Target, a GRAM domain-containing protein from Jeotgalicoccus (possibly just one domain of it): MRLNQGDIVRAGHAHMRRPMRGVEGPLYLTETALFHEGAVGPYIESVETIIDLKDIKEIKTKKSMGVIPDVIKIIMQNNDVFKFSVFKREDWIKAINQKREALSTPAEE

Starting minibinder: SLFEEVVKLYKEAAKEVKPFNPEQAKELEEMLKEMKKLVKKYKGKPSLVKAIVRYYARQLFGILKVVKRLEELKKQ

Co-folded model of the target and the binder:
């Protein structure tokens, strides 16, 4: 995988939650995708996740421990779900949705 | 205390990051403010406060890796 700094619209740390075990690392937003460079523990497992923005159906939110407003729940068109804990999740959601709209061919009416 | 230690670490990290990523340094300052607000709100629940402070400590380490990763990308 290749990621240039010039392609990055937004970057930050994210904990990606998975059913068996979560992975931690940078989350990047580009013009077309979210990209997460996750790892489990002391480099036991490296997990790269690519989410094509055009495949996102819906974005919901949750609070960690019921109190920290940090979780973005990304629901894909095929109903797969990705959960990321990030700082300023509303800024992340806004940035993601702006790029999703840019990828859509707007109806000219 | 752990809270005071994490506060100090956030302030030091923001100062260290600011020269090459001022936007990230601003986010660290805002994260610290958010943590302090939550700790104040839940001070009657010490187990929850400890978990909150540990959460923010983990986020700090993650953010510092992001900054380091971007520097590594520049060297390629």

The binder meets the target with its second and third helices. Helix 2 lies against the target's F87 and K88, and both helices reach a target loop containing M65, V67, I68 and D70. Helix 3 continues over strands carrying the target's G12, H13, E24, P26 and E37, and ends near target Q5. Structures and outcomes alike are computed rather than measured, with each effect drawn from a comparison of predicted interfaces. Every mutant is made from the best design so far and judged against it.

With M31->L + E34->V + R69->E, engagement with the target likely fades. On helix 2, L31 still rests against target F87, but V34 only grazes it. On helix 3, position 69 loses its salt bridge to target E37. Putting an acid near another acid is a plausible cost, though the three changes cannot be separated.

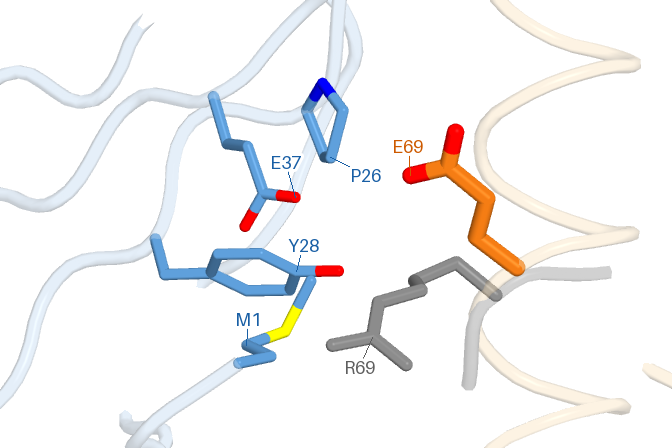
R69->E beside target M1, P26, Y28 and E37, with the old side chain gray, the new one orange and target residues blue, as in all close-ups. Here and below, any dashes link polar atoms that lie close in one sampled model; some don't hold up in repeat predictions, and the text doesn't count them.

L73->I is predicted to strengthen the interaction. Near the end of helix 3, leucine only brushes target L3 and I8, whereas isoleucine settles against target N4, Q5, I8 and Y28. Binder L70 also gains target A11, and binder Q76 hydrogen-bonds to the backbone of target L3. The two side chains are the same size, so branching closer to the backbone probably fits this patch better. The change is kept.

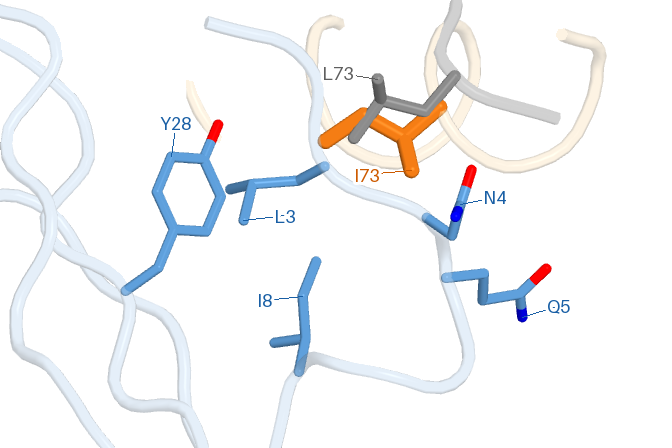
L73->I with target L3, N4, Q5, I8 and Y28.

For Q76->W, predicted affinity worsens sharply. The binder's last residue gives up its hydrogen bond to the target L3 backbone, and tryptophan merely skims target Q5. Binder I73 loses target N4 and binder K74 loses target Q5, suggesting that the bulky ring unsettles the neighbouring helix end.

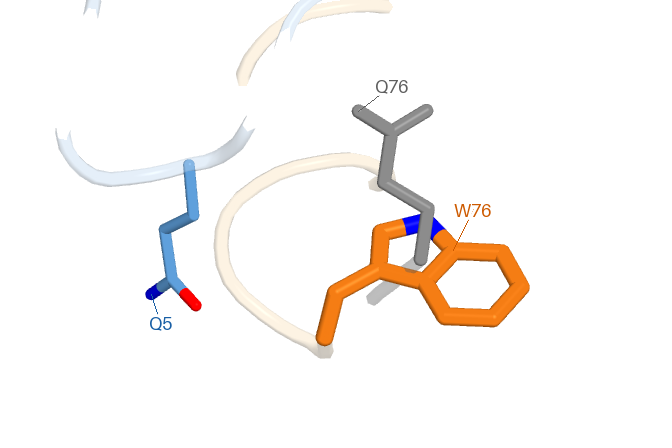
Q76->W near target Q5, with the old binder laid onto the new pose.

With L38->Y + K75->N, the binder is expected to outperform the best design so far. On helix 2, tyrosine lies against target V67 and I68, which leucine hardly reached. Binder Y55 gains a hydrogen bond to target S85, while binder I52 leaves target V67. Position 75 makes no lasting contact in either form. Better cover of the hydrophobic loop is the visible explanation, but neither change is isolated. Both carry forward.

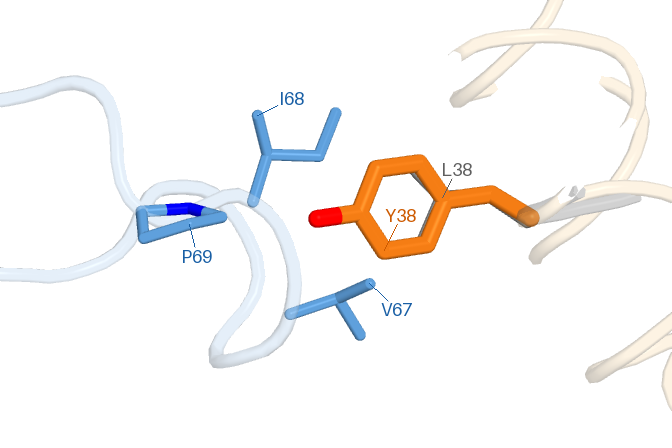
L38->Y with target V67, I68 and P69.

Under Q24->P + R69->K, the modelled interface becomes weaker. Lysine keeps arginine's contact with target P26 and its salt bridge to target E37, so no lost charge explains this. Proline removes position 24's faint touch on target A11 and could alter the start of helix 2. Binder I63 also loses target H13, and binder I73 loses target L3.

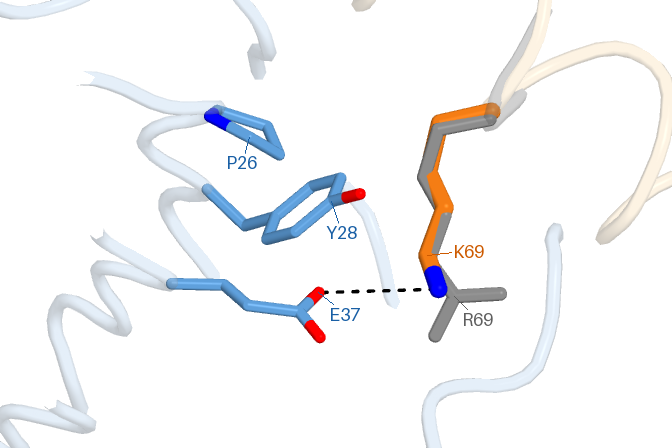
R69->K with target P26, Y28 and E37.

The model suggests that K65->R leaves affinity about where it was. This helix 3 lysine has no consistent partner, and arginine only grazes target H13. Trading one long, positive side chain for another seems to matter little here, and lysine stays.

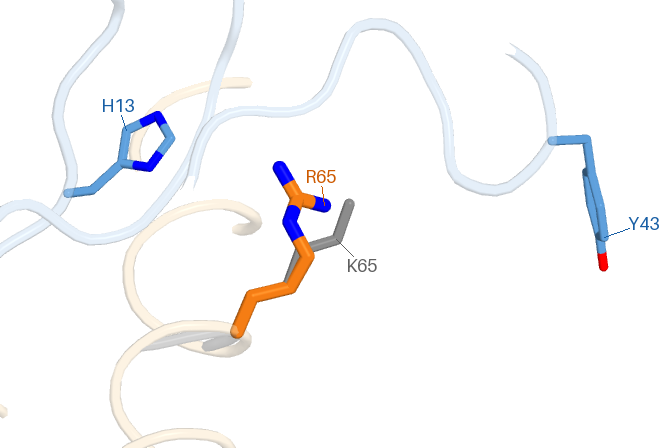
K65->R with target H13 and Y43.

The Y38->A mutant's engagement with the target likely weakens. Alanine is too short to reach target V67 and I68, and nothing replaces those contacts. This supports a useful role for tyrosine in this design, although the comparison is with alanine rather than the original leucine.

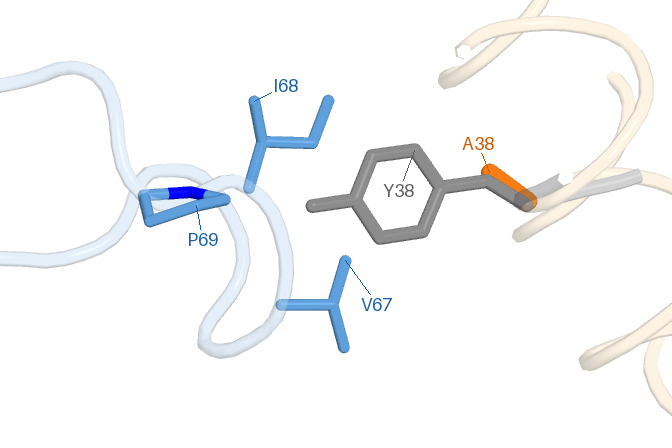
Y38->A with target V67, I68 and P69.

Y56->V is predicted to weaken the interaction. The helix 3 tyrosine leans on target I68, which valine no longer reaches. Binder Y38, Y55 and I63 also lose target V67, D70 and H13 respectively, while binder K65 gains target P26. The ring may help position its neighbours as well as cover the loop.

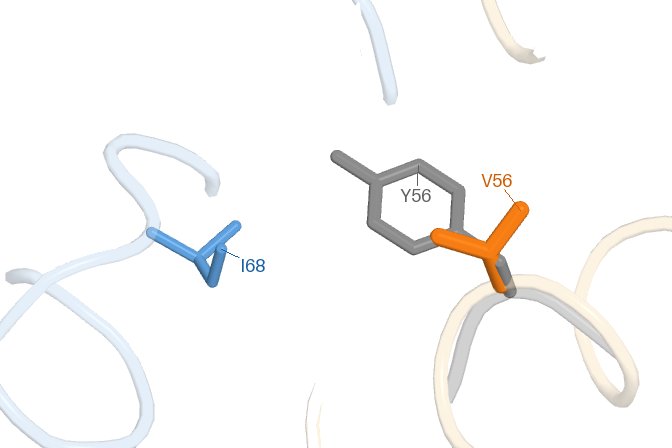
Y56->V with target I68.

For E30->W + M31->W, computed affinity falls steeply. Both tryptophans touch target F87, and W30 also meets target K88, but the salt bridge to that lysine is gone. Binder Y55 loses its hydrogen bond to target S85, and a salt bridge from binder R58 to target E24 does not compensate. Lost charge pairing, crowding or both may be responsible.

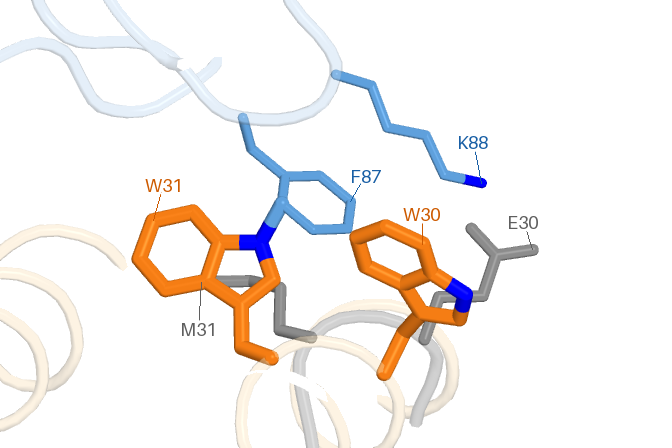
E30->W + M31->W with target F87 and K88.

With L70->V, the binder is expected to fall far short of the best design so far. Leucine reaches from helix 3 to target A11, and the shorter valine finds no stable contact. Binder R69 slips off target P26, and binder I73 off target L3 and N4. Leucine's length appears to help seat this whole stretch of helix.

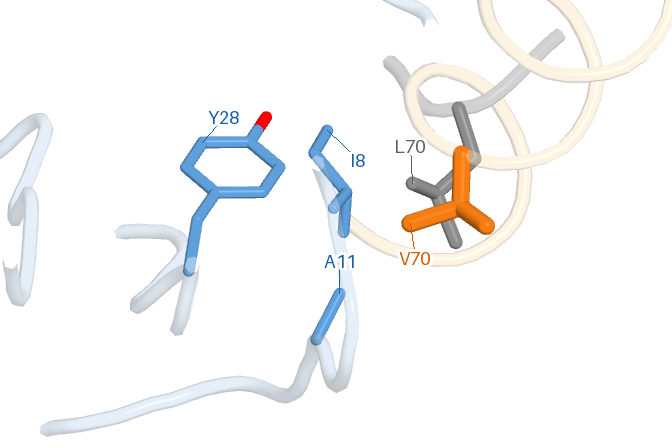
L70->V with target I8, A11 and Y28.

Under Y42->I + Y55->F, the predicted interface weakens. Isoleucine at the end of helix 2 loses target V67, as does binder L48. F55 on helix 3 still lies against target M65, I68 and D70, but without a hydroxyl it cannot hydrogen-bond to target D70 and S85. Either loss could account for the result.

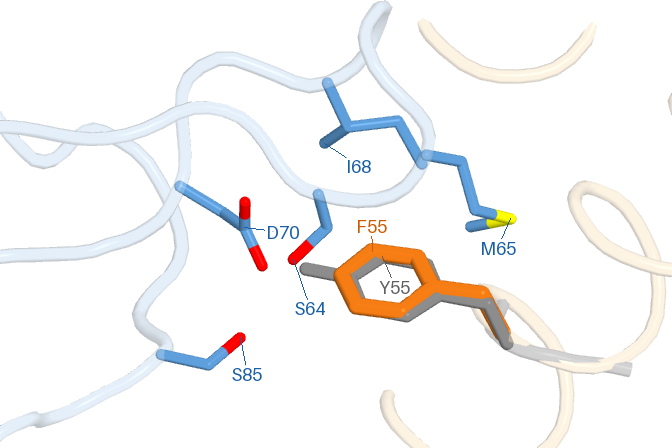
Y55->F with target S64, M65, I68, D70 and S85.

The model suggests that G62->Y + I73->H leaves affinity much lower than before. In mid-helix 3, tyrosine presses against target H13 and E24, where glycine scarcely touched H13. The more polar H73 loses isoleucine's entire patch of target L3, N4, Q5, I8 and Y28, and binder V66, L70 and K74 shed contacts too. The blame cannot be divided between the changes.

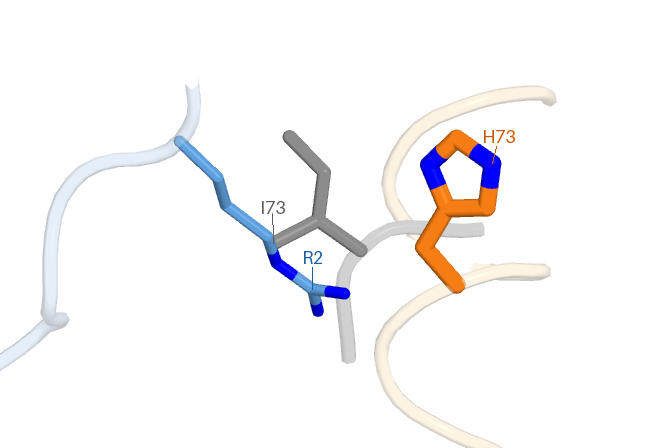
I73->H near target R2, with the old binder laid onto the new pose.

With R69->F + Q76->H, engagement likely drops substantially. Phenylalanine cannot form the salt bridge to target E37 and also loses target P26, only brushing Y28 and E37. Histidine drops position 76's hydrogen bond to the target L3 backbone. Two polar links vanish together, and either may matter.

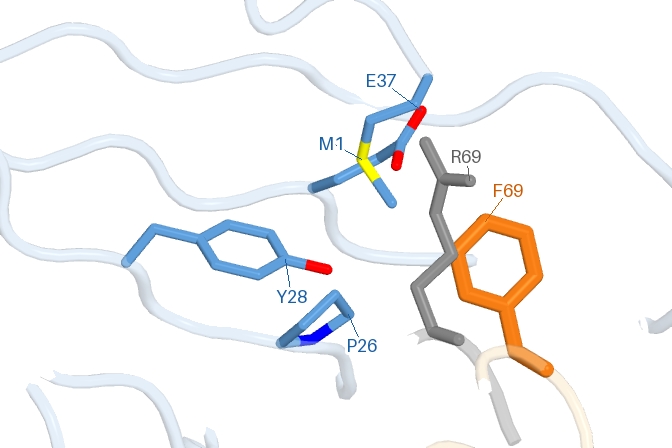
R69->F with target M1, P26, Y28 and E37.

E30->D + E34->A + I63->T is predicted to strengthen the interaction. D30 keeps the salt bridge to target K88 and nestles against it and F87. Binder E27 now pairs with K88 too, and binder Q24 hydrogen-bonds to the target A11 backbone. Meanwhile A34 and T63 retain only light contact with target F87 and H13 respectively, and binder Y38 leaves target V67 and I68. Smaller side chains may let helix 2 settle differently, but no single change can take the credit. All three are kept.

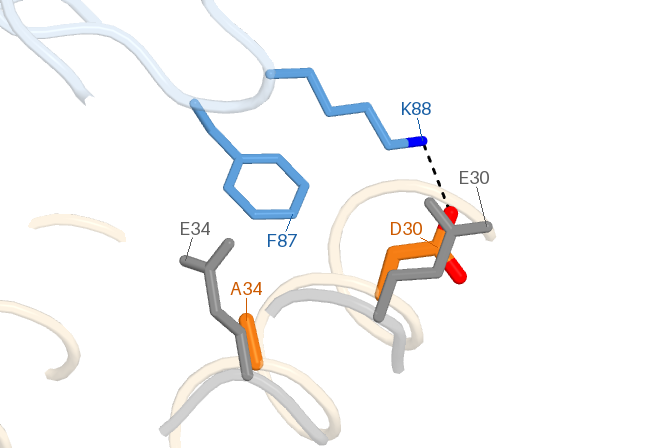
E30->D + E34->A with target F87 and K88.

For G62->L, predicted affinity worsens greatly. Leucine makes fuller contact with target H13, but binder Y55 loses its contact with target D70 and its hydrogen bond to S85, and binder L48 loses target M65. Binder K26 also comes close to the like-charged target K88. A large side chain here probably props helix 3 out of position.

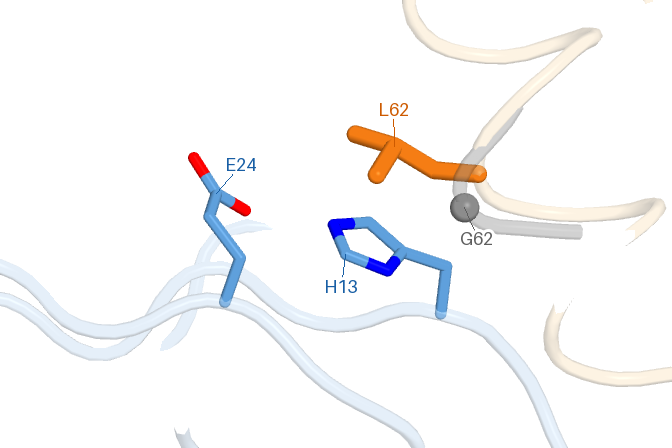
G62->L with target H13 and E24.

With E27->Q + G62->M, the binder is expected to underperform the best design so far. Neutral Q27 loses the salt bridge to target K88 and only skims target R10, F87 and K88. Methionine meets target H13 and E24, while binder L48 and Y55 lose the same contacts as with leucine at 62. That repetition fits crowding, though the lost charge may contribute.

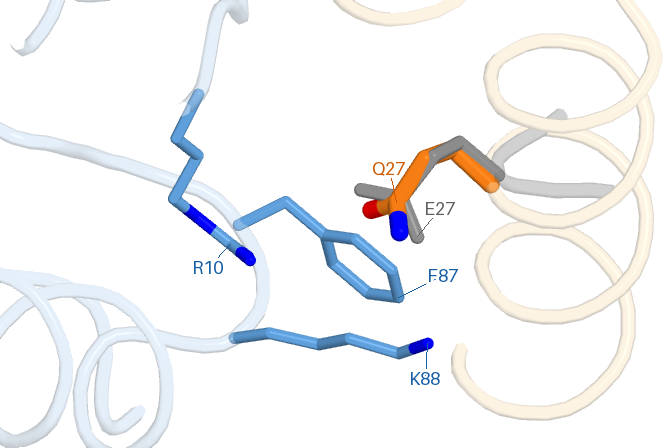
E27->Q with target R10, F87 and K88.

Under K65->R, now in the updated design, the modelled interface is neither stronger nor weaker. Lysine here touches target P26, while arginine has no settled partner. That contact therefore seems to add little, and the change is not adopted.

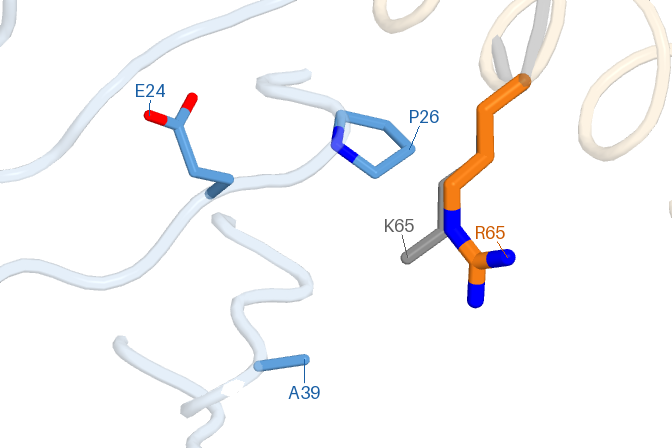
K65->R with target E24, P26 and A39.

The model suggests that V66->F lowers affinity. Phenylalanine meets the same target residues as valine: A11, G12, H13 and P26. Despite some gains elsewhere, binder Q24 and L70 lose target A11, and binder I73 loses target L3. The ring may be too large for a spot that valine already fills.

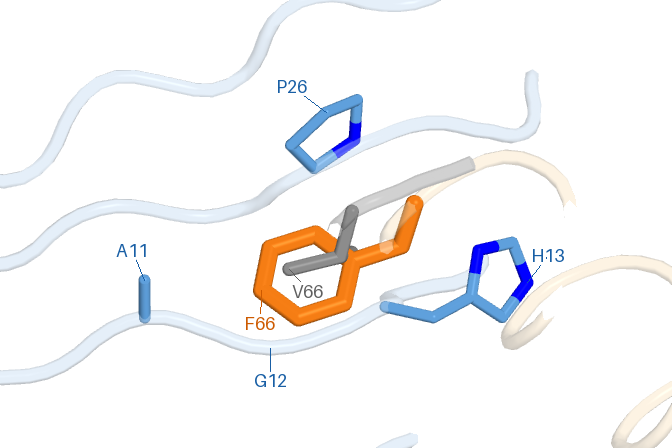
V66->F with target A11, G12, H13 and P26.

The A51->F mutant's engagement likely remains steady. Early in helix 3, phenylalanine leans on target M65, which alanine hardly touched, but binder L48 and Y55 both lose that methionine. The new contact appears simply to replace the old ones, and alanine stays.

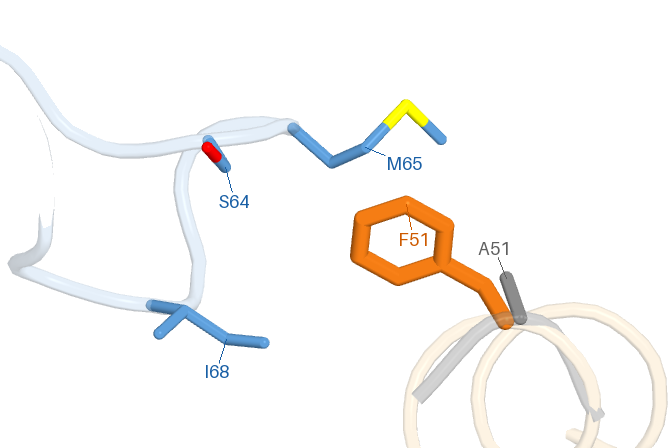
A51->F with target S64, M65 and I68.

The best design overall carries E30->D + E34->A + L38->Y + I63->T + L73->I + K75->N. Its interface is predicted with confidence, and it is expected to bind far better than the starting design.

Final sequence: SLFEEVVKLYKEAAKEVKPFNPEQAKELEDMLKAMKKYVKKYKGKPSLVKAIVRYYARQLFGTLKVVKRLEEIKNQ

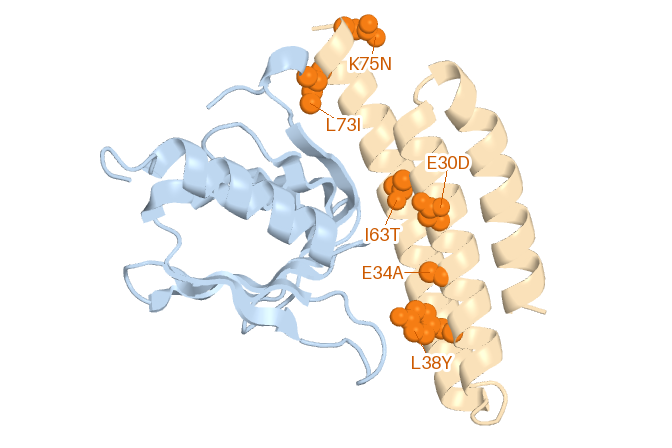
The final complex, with the target pale blue, the binder pale orange and side chains that differ from the start as orange spheres.

The predictions favor a closely fitted hydrophobic face on helix 3. The clearest evidence is for isoleucine at binder position 73 against target L3, N4, Q5, I8 and Y28, leucine at 70 reaching target A11, and compact valine at 66 over target G12, H13 and P26. Glycine is favored at 62, where every mutant with a larger residue fares worse.

Around the target's M65 to D70 loop, the predictions favor keeping binder Y42, L48 and Y56, along with Y55, whose hydroxyl bonds to target D70 and S85. Tyrosine beats alanine at 38, although its direct contacts do not persist in the final design. The favored charges are acids at binder 27 and 30 facing target K88, next to binder M31 on target F87, and arginine at 69 facing target E37. That preference rests on mutants with several changes.

Binder positions 51 and 65 tolerate the changes tried. The predictions argue against shortening 56 or 70, placing large rings at 66 or 76, and pairing tryptophans at 30 and 31. On this target, a bulkier side chain often gains a local contact while costing others along the helix.